The target is a bacterial RelE/ParE-like toxin, the toxin component of a toxin-antitoxin system.

Target sequence: MPIQHKIYPEARRRMIDIWHYTDKKWGEQQADKYIRGIYNAIEKASESKYLWRKVEHEEIKGIFYIIYQYHHIFFRELSEGRLGVVNVLHSRMDIPSRLKESIE

Starting binder, a nanobody numbered sequentially along its chain: QVQLVESGGRLVQTGGSLRLSCAASGDIFRILYMGWFRQAPGKEREFVAAINWGGDRTYYADSVAGRFTISRDNAKNTVALQMNSLKPEDTAIYYCAAIDILGEWGEYAYWGQGTQVTVSS

Co-folded model of the target and the binder:
């Protein structure tokens, strides 16, 4: 049975926004491909901790990230090999500010 | 919303083969995994097989590994379960199910109504 990762509310909102933006610019097939690419990256991260980067910030603890194309995927470790995805932010965003809001 | 509709369940003889199909419609982009569960009379629903959207990750319950094959046709948004070397123990209602890529907890959020498979001696 596949391991099922959790997508937190802010991350879900961002993934929906990413889908719509990509659909508007590049069409539905590209939007589908990109969103599924994000989830595939999450699955690969869950299998390979050496890929994880730690978020270094005094007010942000226990959060790691990986990069998929133009987005940073932020997550925490859950039980039984699962990940909790707390946010998905475009690499050009103010990441510390946006990330602190999503973990509150 | 995602809707799932199963088809193909029927009576077959022990040792026979059967192919089930599941058609998905609605918000297809939300489907991360599609798969099959089954429930025999008096037993709890159990996992049978699952496949991800890309087709590169497949999973099988130990009881069906080597006999059943899950596959998908993304052009038709369908998933199939080829069941070979059927045994009376495979008698059950077979349900198609899907994991929502955007689900709050990665549960099987979408379910079909089921299709009956009966394997006679």
């Amino acid at each position: 049975m596949p391991i099922q990762h959790k997508i937190y509310p802010e991350a879900r909102r961002r993934m929906i926004d990413i889908w719509h933006y990509t659909d508007k610019k590049w069409g539905e097939q590209q939007a589908d491909k990109y969103i599924r690419g994000i989830y595939n990256a999450i699955e690969k991260a869950s299998e390979s901790k050496y890929l994880w980067r730690k978020v270094e910030h005094e007010e942000i603890k226990g959060i790691f990230y990986i990069i998929y194309q133009y987005h940073h995927i932020f997550f925490r470790e859950l039980s039984e090999g699962r990940l909790g995805v707390v946010n998905v932010l475009h690499s050009r965003m103010d990441i510390p500010s946006r990330l602190k809001e999503s973990i509150e | 919303q995602v809707q799932l509709v199963e088809s193909g369940g029927r009576l077959v003889q022990t040792g026979g083969s059967l192919r089930l199909s599941c058609a998905a419609s609605g918000d297809i982009f939300r489907i991360l995994y599609m798969g099959w569960f089954r429930q025999a009379p008096g037993k709890e629903r159990e996992f049978v097989a699952a496949i991800n959207w890309g087709g590169d990750r497949t999973y099988y319950a130990d009881s069906v590994a080597g006999r059943f094959t899950i596959s998908r046709d993304n052009a038709k948004n369908t998933v199939a379960l080829q069941m070979n070397s059927l045994k009376p123990e495979d008698t059950a209602i077979y349900y198609c199910a899907a994991i929502d890529i955007l689900g709050e907890w990665g549960e099987y959020a979408y379910w079909g109504q089921g299709t009956q498979v009966t394997v006679s001696s």

All structures and binding outcomes here are computer predictions, not measurements.

## Candidate 1: Tyr59 to Phe

In the binder's CDR2 loop, Tyr59 rests against Met1 and Pro2 at the target's N-terminus. Changing it to Phe keeps the ring and removes the hydroxyl.

The change seems to do little to predicted binding, so the starting design remains the current lead. The candidate's pose is uncertain, but the result suggests that the hydroxyl contributes little here.

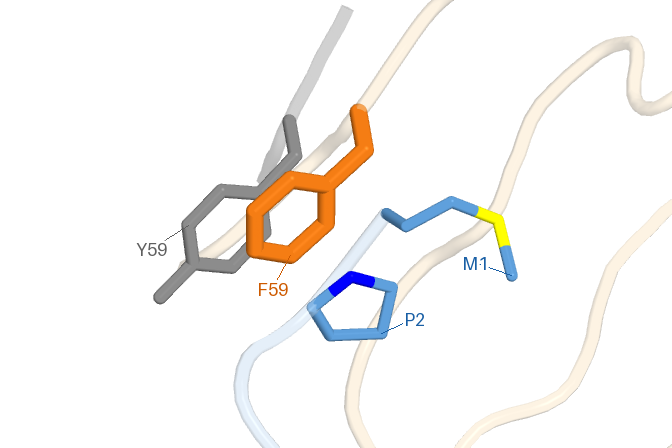
Tyr59 to Phe beside target Met1 and Pro2, with the old side chain in gray, the new one in orange and target residues in blue. Throughout, dashed lines are the polar contacts of just the one model drawn; some don't hold up in repeat predictions, and the text doesn't count them.

## Candidate 2: Tyr33 to Arg and Tyr59 to Ser

Tyr33, in CDR1, lies against target Pro2 and hydrogen-bonds to target Glu43. It becomes Arg, while Tyr59, which covers target Met1 and Pro2, becomes Ser.

Predicted binding drops, and the pair is set aside. No reliable pose emerges. Removing both rings may leave the target's N-terminus poorly supported, though neither substitution can be blamed individually.

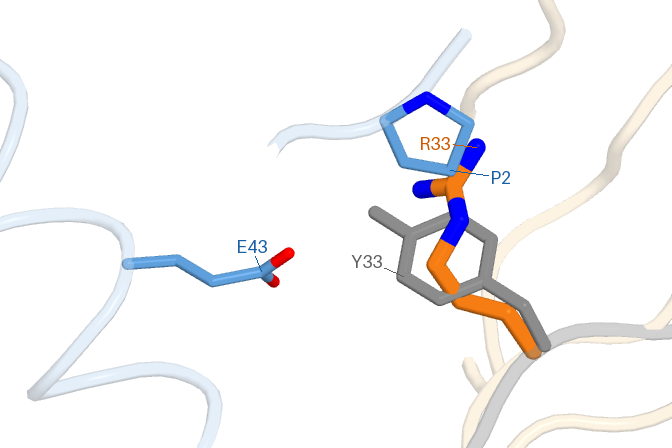
Tyr33 to Arg, with target Pro2 and Glu43.

## Candidate 3: Tyr108 to Arg

Tyr108, in CDR3, only grazes target Pro2 and Gln4. Arg replaces its ring with a flexible, positively charged chain.

The computed verdict is reduced binding, so Tyr108 stays. Such light contacts do not explain the loss, and the new pose is unclear. The ring may support the loop, or the charge may be unwelcome near target Arg12.

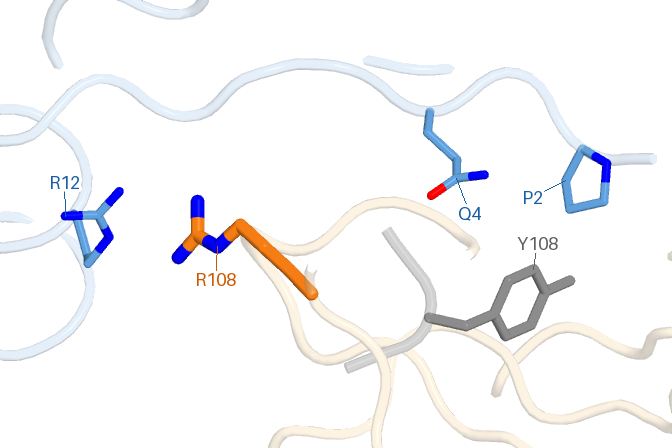
Tyr108 to Arg, with target Pro2, Gln4 and Arg12.

## Candidate 4: Leu102 to Gln

Leu102, in CDR3, nestles against target Met15 and Ile16, and its backbone hydrogen-bonds to target Arg12. Gln is similar in size but polar.

The substitution seems to hurt predicted binding and is dropped. Although the model settles on no pose, the likely cost is placing an amide against a hydrophobic patch, where it would give up water without finding good partners.

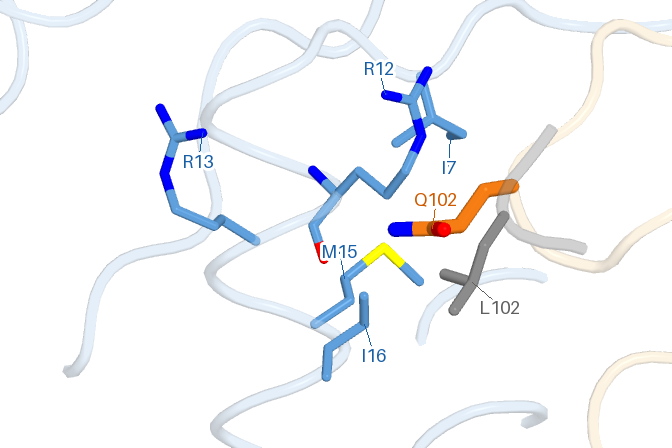
Leu102 to Gln, with target residues including Arg12, Met15 and Ile16.

## Candidate 5: Ala50 to Trp

Ala50, in CDR2, just brushes target Pro2. Trp puts a much larger side chain in its place.

Modelled binding stays about level, and Ala50 is retained. The extra bulk brings no evident benefit, and without a dependable pose we cannot say where the ring goes.

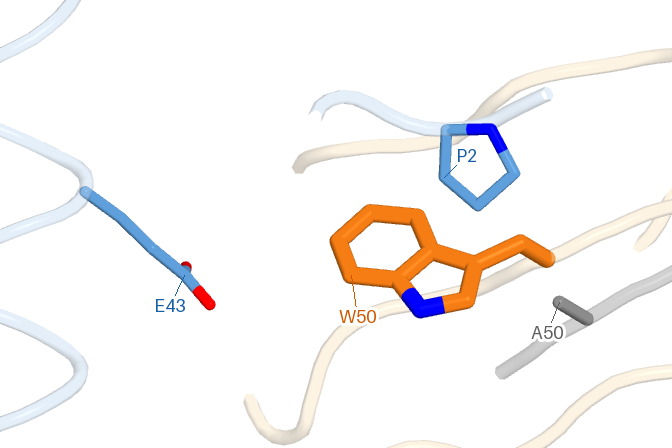
Ala50 to Trp, with target Pro2 and Glu43.

## Candidate 6: Tyr59 to Val

Here the binder's Tyr59, lying on target Met1 and Pro2, gives way to the small, branched Val.

The prediction is essentially unchanged binding, so the current lead stands. Val59 touches the same target residues. Elsewhere, contacts are traded: binder Trp105, for example, leaves target Lys6 for His5 and Ile7. Taken with the Phe result, this suggests that position 59 can do its job with a nonpolar side chain, aromatic or not.

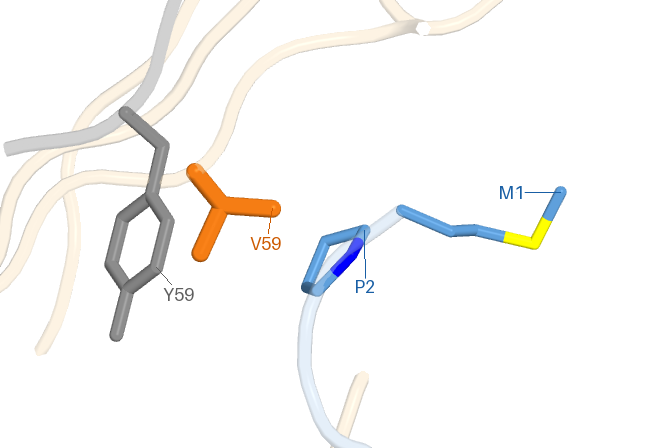
Tyr59 to Val, with target Met1 and Pro2.

## Candidate 7: Glu104 to Tyr

Glu104, in CDR3, leans on target Arg12. Tyr exchanges its negative charge for an aromatic ring.

This seems to make little difference to predicted binding, and Glu104 stays. The pose is unresolved. Both a carboxylate and a ring can pair with arginine, so one interaction may be standing in for the other.

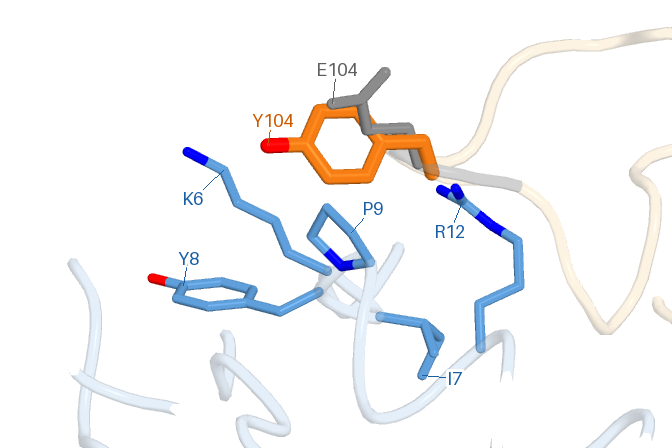
Glu104 to Tyr, with target residues including Lys6, Pro9 and Arg12.

## Candidate 8: Asp27 to Asn

Asp27, in CDR1, has no lasting contact with the target. Asn preserves its shape and removes its charge.

Predicted binding rises, and this candidate becomes the current lead. Asn27 lightly touches target Glu28. The backbone hydrogen bonding to target Arg36 shifts from binder Ile28 and Ile31 to Phe29, whose ring leaves target Trp19 and reaches Gln29. Binder Ile101 also meets target Asp32. Removing a negative charge near the target's acidic Glu28 and Asp32 probably eases repulsion and lets the loop resettle.

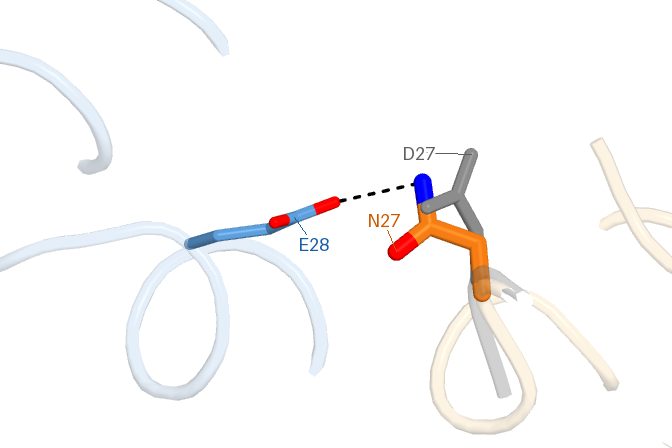
Asp27 to Asn, with target Glu28.

## Candidate 9: Arg57 to Pro and Leu102 to Asn

Arg57, in CDR2, forms salt bridges with target Glu43 and Glu47. Leu102 now lies against target Trp19 and keeps its backbone bond to Arg12. They become Pro and Asn, respectively.

The computed verdict is sharply reduced binding, with no trustworthy pose, and both are discarded. Pro removes a charge and constrains the backbone, while Asn repeats the polar replacement tried at position 102 with Gln. Either or both could be responsible.

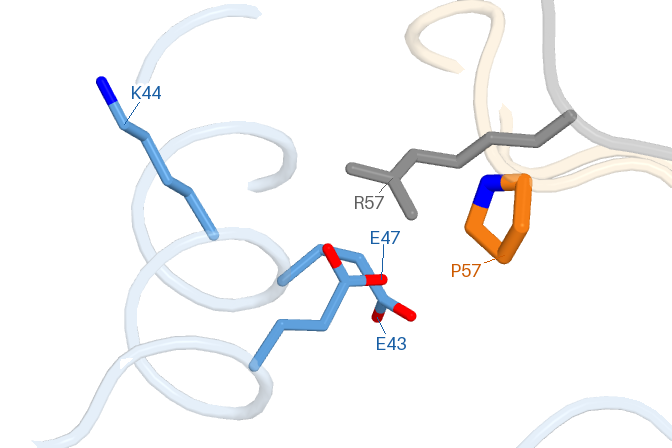
Arg57 to Pro, with target Glu43, Lys44 and Glu47.

## Candidate 10: Arg57 to Asn and Glu104 to Tyr

In the current lead, binder Arg57 pairs with target Glu43 and Glu47, and binder Glu104 has a salt bridge to target Arg12. Asn and Tyr neutralize both positions.

Together the changes seem to hurt predicted binding badly, and neither is kept. The model cannot place this candidate reliably. Because Glu104 to Tyr was tolerated alone, suspicion falls on losing Arg57. That earlier test used a design without the Glu104 salt bridge, however, so the inference is tentative.

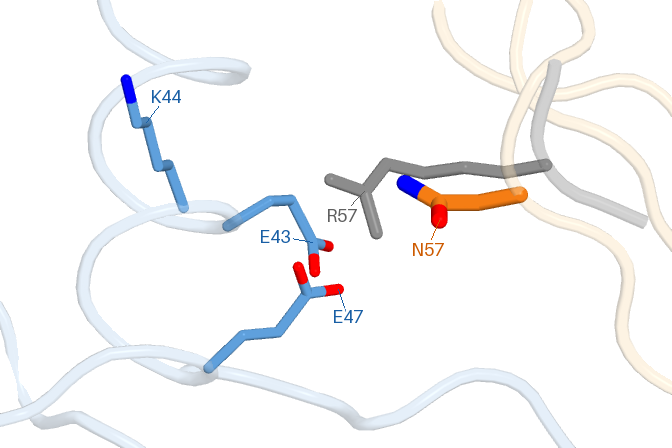
Arg57 to Asn, with target Glu43, Lys44 and Glu47.

## Candidate 11: Tyr33 to Phe

The binder's Tyr33 touches target Pro2 and hydrogen-bonds to target Glu43. Phe takes away only its hydroxyl.

Expected binding falls, so Tyr33 remains. The pose is uncertain, but losing the bond to Glu43 is the simplest explanation. The same substitution was neutral at position 59, where the hydroxyl had no target partner.

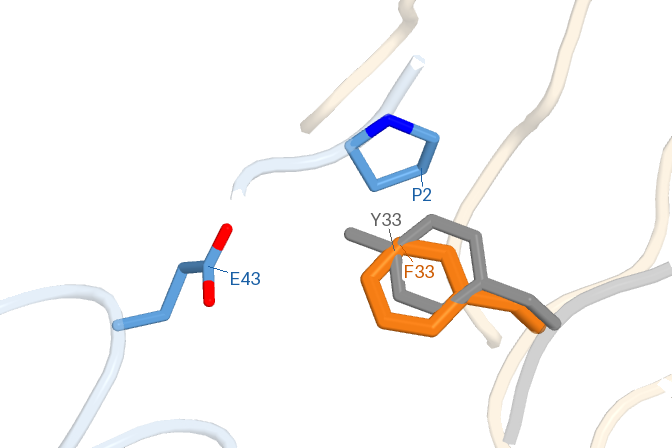
Tyr33 to Phe, with target Pro2 and Glu43.

## Candidate 12: Gly54 to Asp

Gly54, in CDR2, makes no consistent contact with the target. Asp adds a short, acidic side chain.

The predicted verdict is improved binding, making this the current lead. Asp54 hydrogen-bonds to target Asn40, and binder Trp105 gains contact with target Gln4. The carboxylate probably helps by reaching a polar partner that glycine could not, on a helix face that also carries the target's positive Arg36.

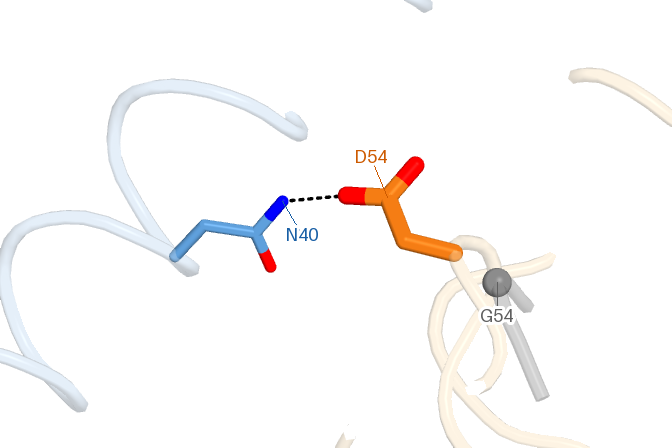
Gly54 to Asp, with target Asn40.

## Candidate 13: Phe29 to Leu and Asn52 to Tyr

Phe29, in CDR1, sits against target Gln29 and Asp32, with its backbone bonded to Arg36. Asn52, in CDR2, only skims target Asn40. They become Leu and Tyr.

The pair seems to help predicted binding, and both join the current lead. Leu29 keeps the old contacts and also rests on target Lys33 and Arg36. Tyr52 hydrogen-bonds to target Asn40 and lies against Glu43, displacing, it appears, the packing of binder Tyr33 and Arg57 there.

Target Arg36 loses contact with binder Trp53 but gains a salt bridge from Asp54 and a backbone bond from Ile31. A closer fit along this helix is the likely benefit, though the credit cannot be divided between the substitutions.

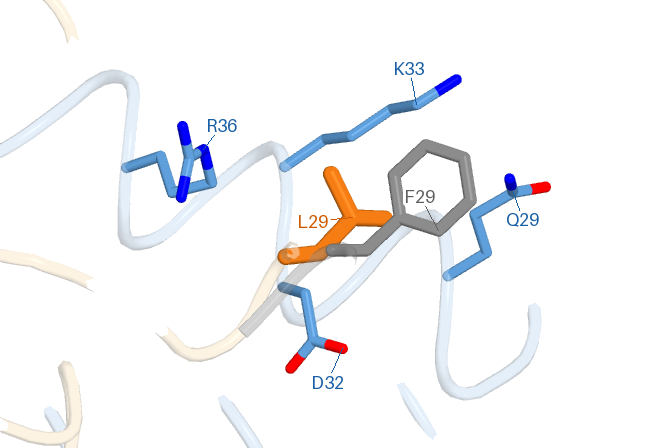
Phe29 to Leu, with target Gln29, Asp32, Lys33 and Arg36.

## Candidate 14: Ala109 to Asp

Ala109, in CDR3, has no stable contact with the target. Asp introduces a negative charge.

Modelled binding rises, and Asp109 is carried forward, although it makes no steady contact either. Binder Arg57 settles back onto target Glu43, Trp105 trades target His5 for Gln4, and framework Phe47 leaves target Met1. These shifts do not clearly explain the gain, which may reflect loop shape or longer-range electrostatics.

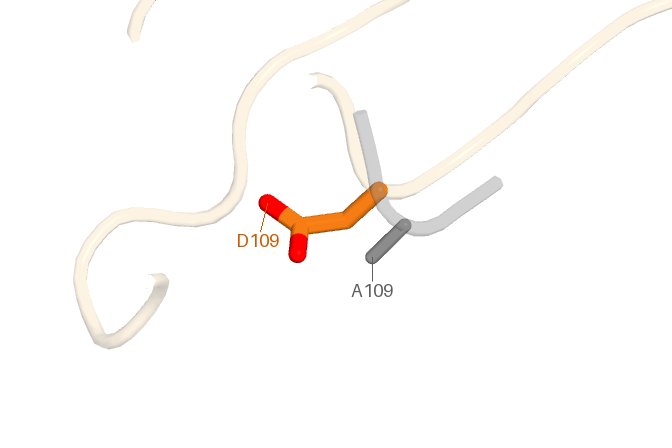
Ala109 to Asp, with no target residue close enough to be drawn.

## Candidate 15: Tyr59 to Leu

The binder's Tyr59 now rests on target Ile3 and hydrogen-bonds to its backbone. Leu offers a smaller, purely nonpolar side chain.

The computed verdict is stronger binding, and this becomes the current lead. Leu59 stays on Ile3, joined by binder Tyr33 and Ala50, while Arg57 takes over the bond to the Ile3 backbone. Hydrogen bonds to target His5, Tyr39 and Ser46 are lost.

Leu probably lets a snugger hydrophobic cluster form around Ile3. Phe and Val were neutral when this position faced Met1 and Pro2, so the benefit may depend on the shifted setting as well as on side-chain shape.

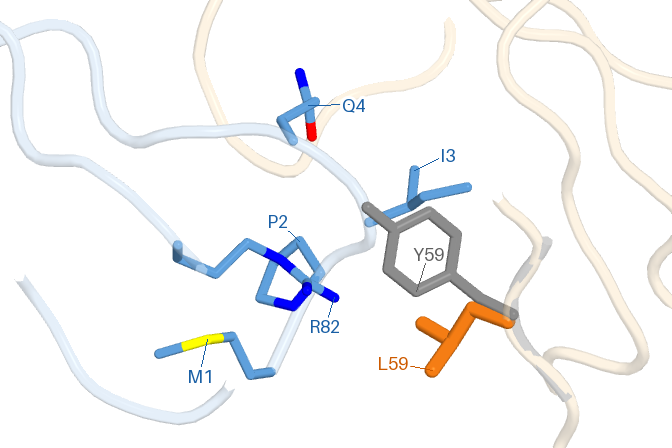
Tyr59 to Leu, with target Met1, Pro2, Ile3, Gln4 and Arg82.

## Candidate 16: Thr58 to Pro

Thr58 sits between Arg57 and Leu59 in CDR2 and makes only glancing contact with target Ile3. Pro restricts the backbone and removes its amide hydrogen.

The change seems to hurt predicted binding severely, so Thr58 stays. Pro58 has no steady target contact. Binder Tyr33 and Ala50 lose Ile3, and Arg57 loses its bond to that residue's backbone. New contacts with target Pro2, Tyr39 and Asn40 apparently cannot compensate. Proline likely distorts the strand that positions its neighbors.

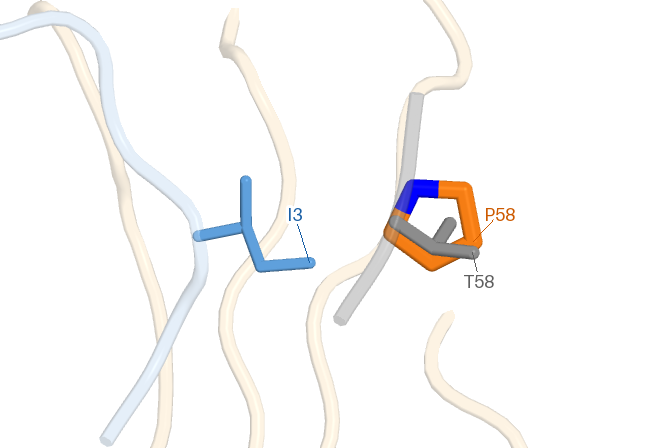
Thr58 to Pro, with target Ile3.

## Candidate 17: Arg30 to Asn

Arg30, in CDR1, lies against target Asp32 and forms a salt bridge with it. Asn is shorter and uncharged.

Predicted binding drops steeply, and Arg30 is kept. No convincing pose is found. Losing the salt bridge is the probable cause, which fits the earlier hint that this acidic patch prefers a more positive CDR1.

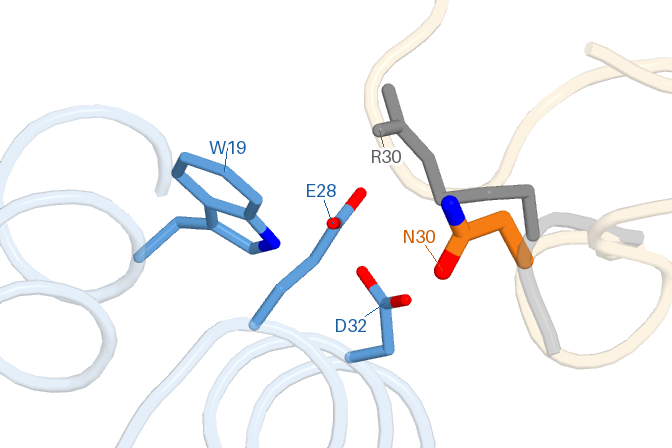
Arg30 to Asn, with target Trp19, Glu28 and Asp32.

## What the target wants from a binder

The best design is candidate 15, which carries Asp27 to Asn, Phe29 to Leu, Asn52 to Tyr, Gly54 to Asp, Tyr59 to Leu and Ala109 to Asp. Its predicted binding is far better than the starting design's, and its interface is modelled with confidence.

Final sequence: QVQLVESGGRLVQTGGSLRLSCAASGNILRILYMGWFRQAPGKEREFVAAIYWDGDRTLYADSVAGRFTISRDNAKNTVALQMNSLKPEDTAIYYCAAIDILGEWGEYDYWGQGTQVTVSS

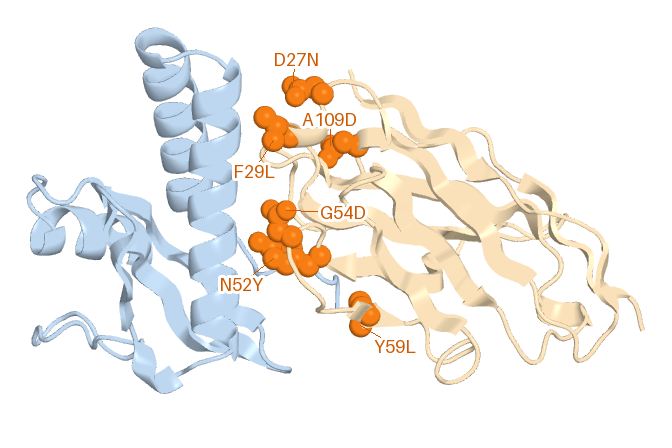
The final complex, with the target in pale blue, the binder in pale orange and side chains that differ from the start as orange spheres.

Along the target helix from Glu28 to Glu43, the predictions favor matching each local charge. Neutral Asn27 bonds to target Glu28, positive Arg30 pairs with Asp32, negative Asp54 with Arg36, and positive Arg57 with Glu43. Binder Leu29 and Tyr52, tested only together, add close contact along the same face, while the CDR1 backbone holds target Arg36.

At the target's N-terminus, they favor a nonpolar cluster around Ile3, formed by binder Leu59, Ala50 and Tyr33. Tyr is preferred to Phe at position 33, although its bond to Glu43 is absent from the final model. In CDR3, Trp105 and the neighboring backbone grip target Gln4, and position 102 favors a hydrophobic side chain, finally resting on target Trp19 and Ile35. Asp109 and Tyr108 are also favored, for reasons the contacts leave open.

The predictions argue against an acidic residue at binder position 27, a polar one at 102, proline at 58 and loss of Arg30. Removing Arg57 also looks costly, though it was only tried alongside other substitutions.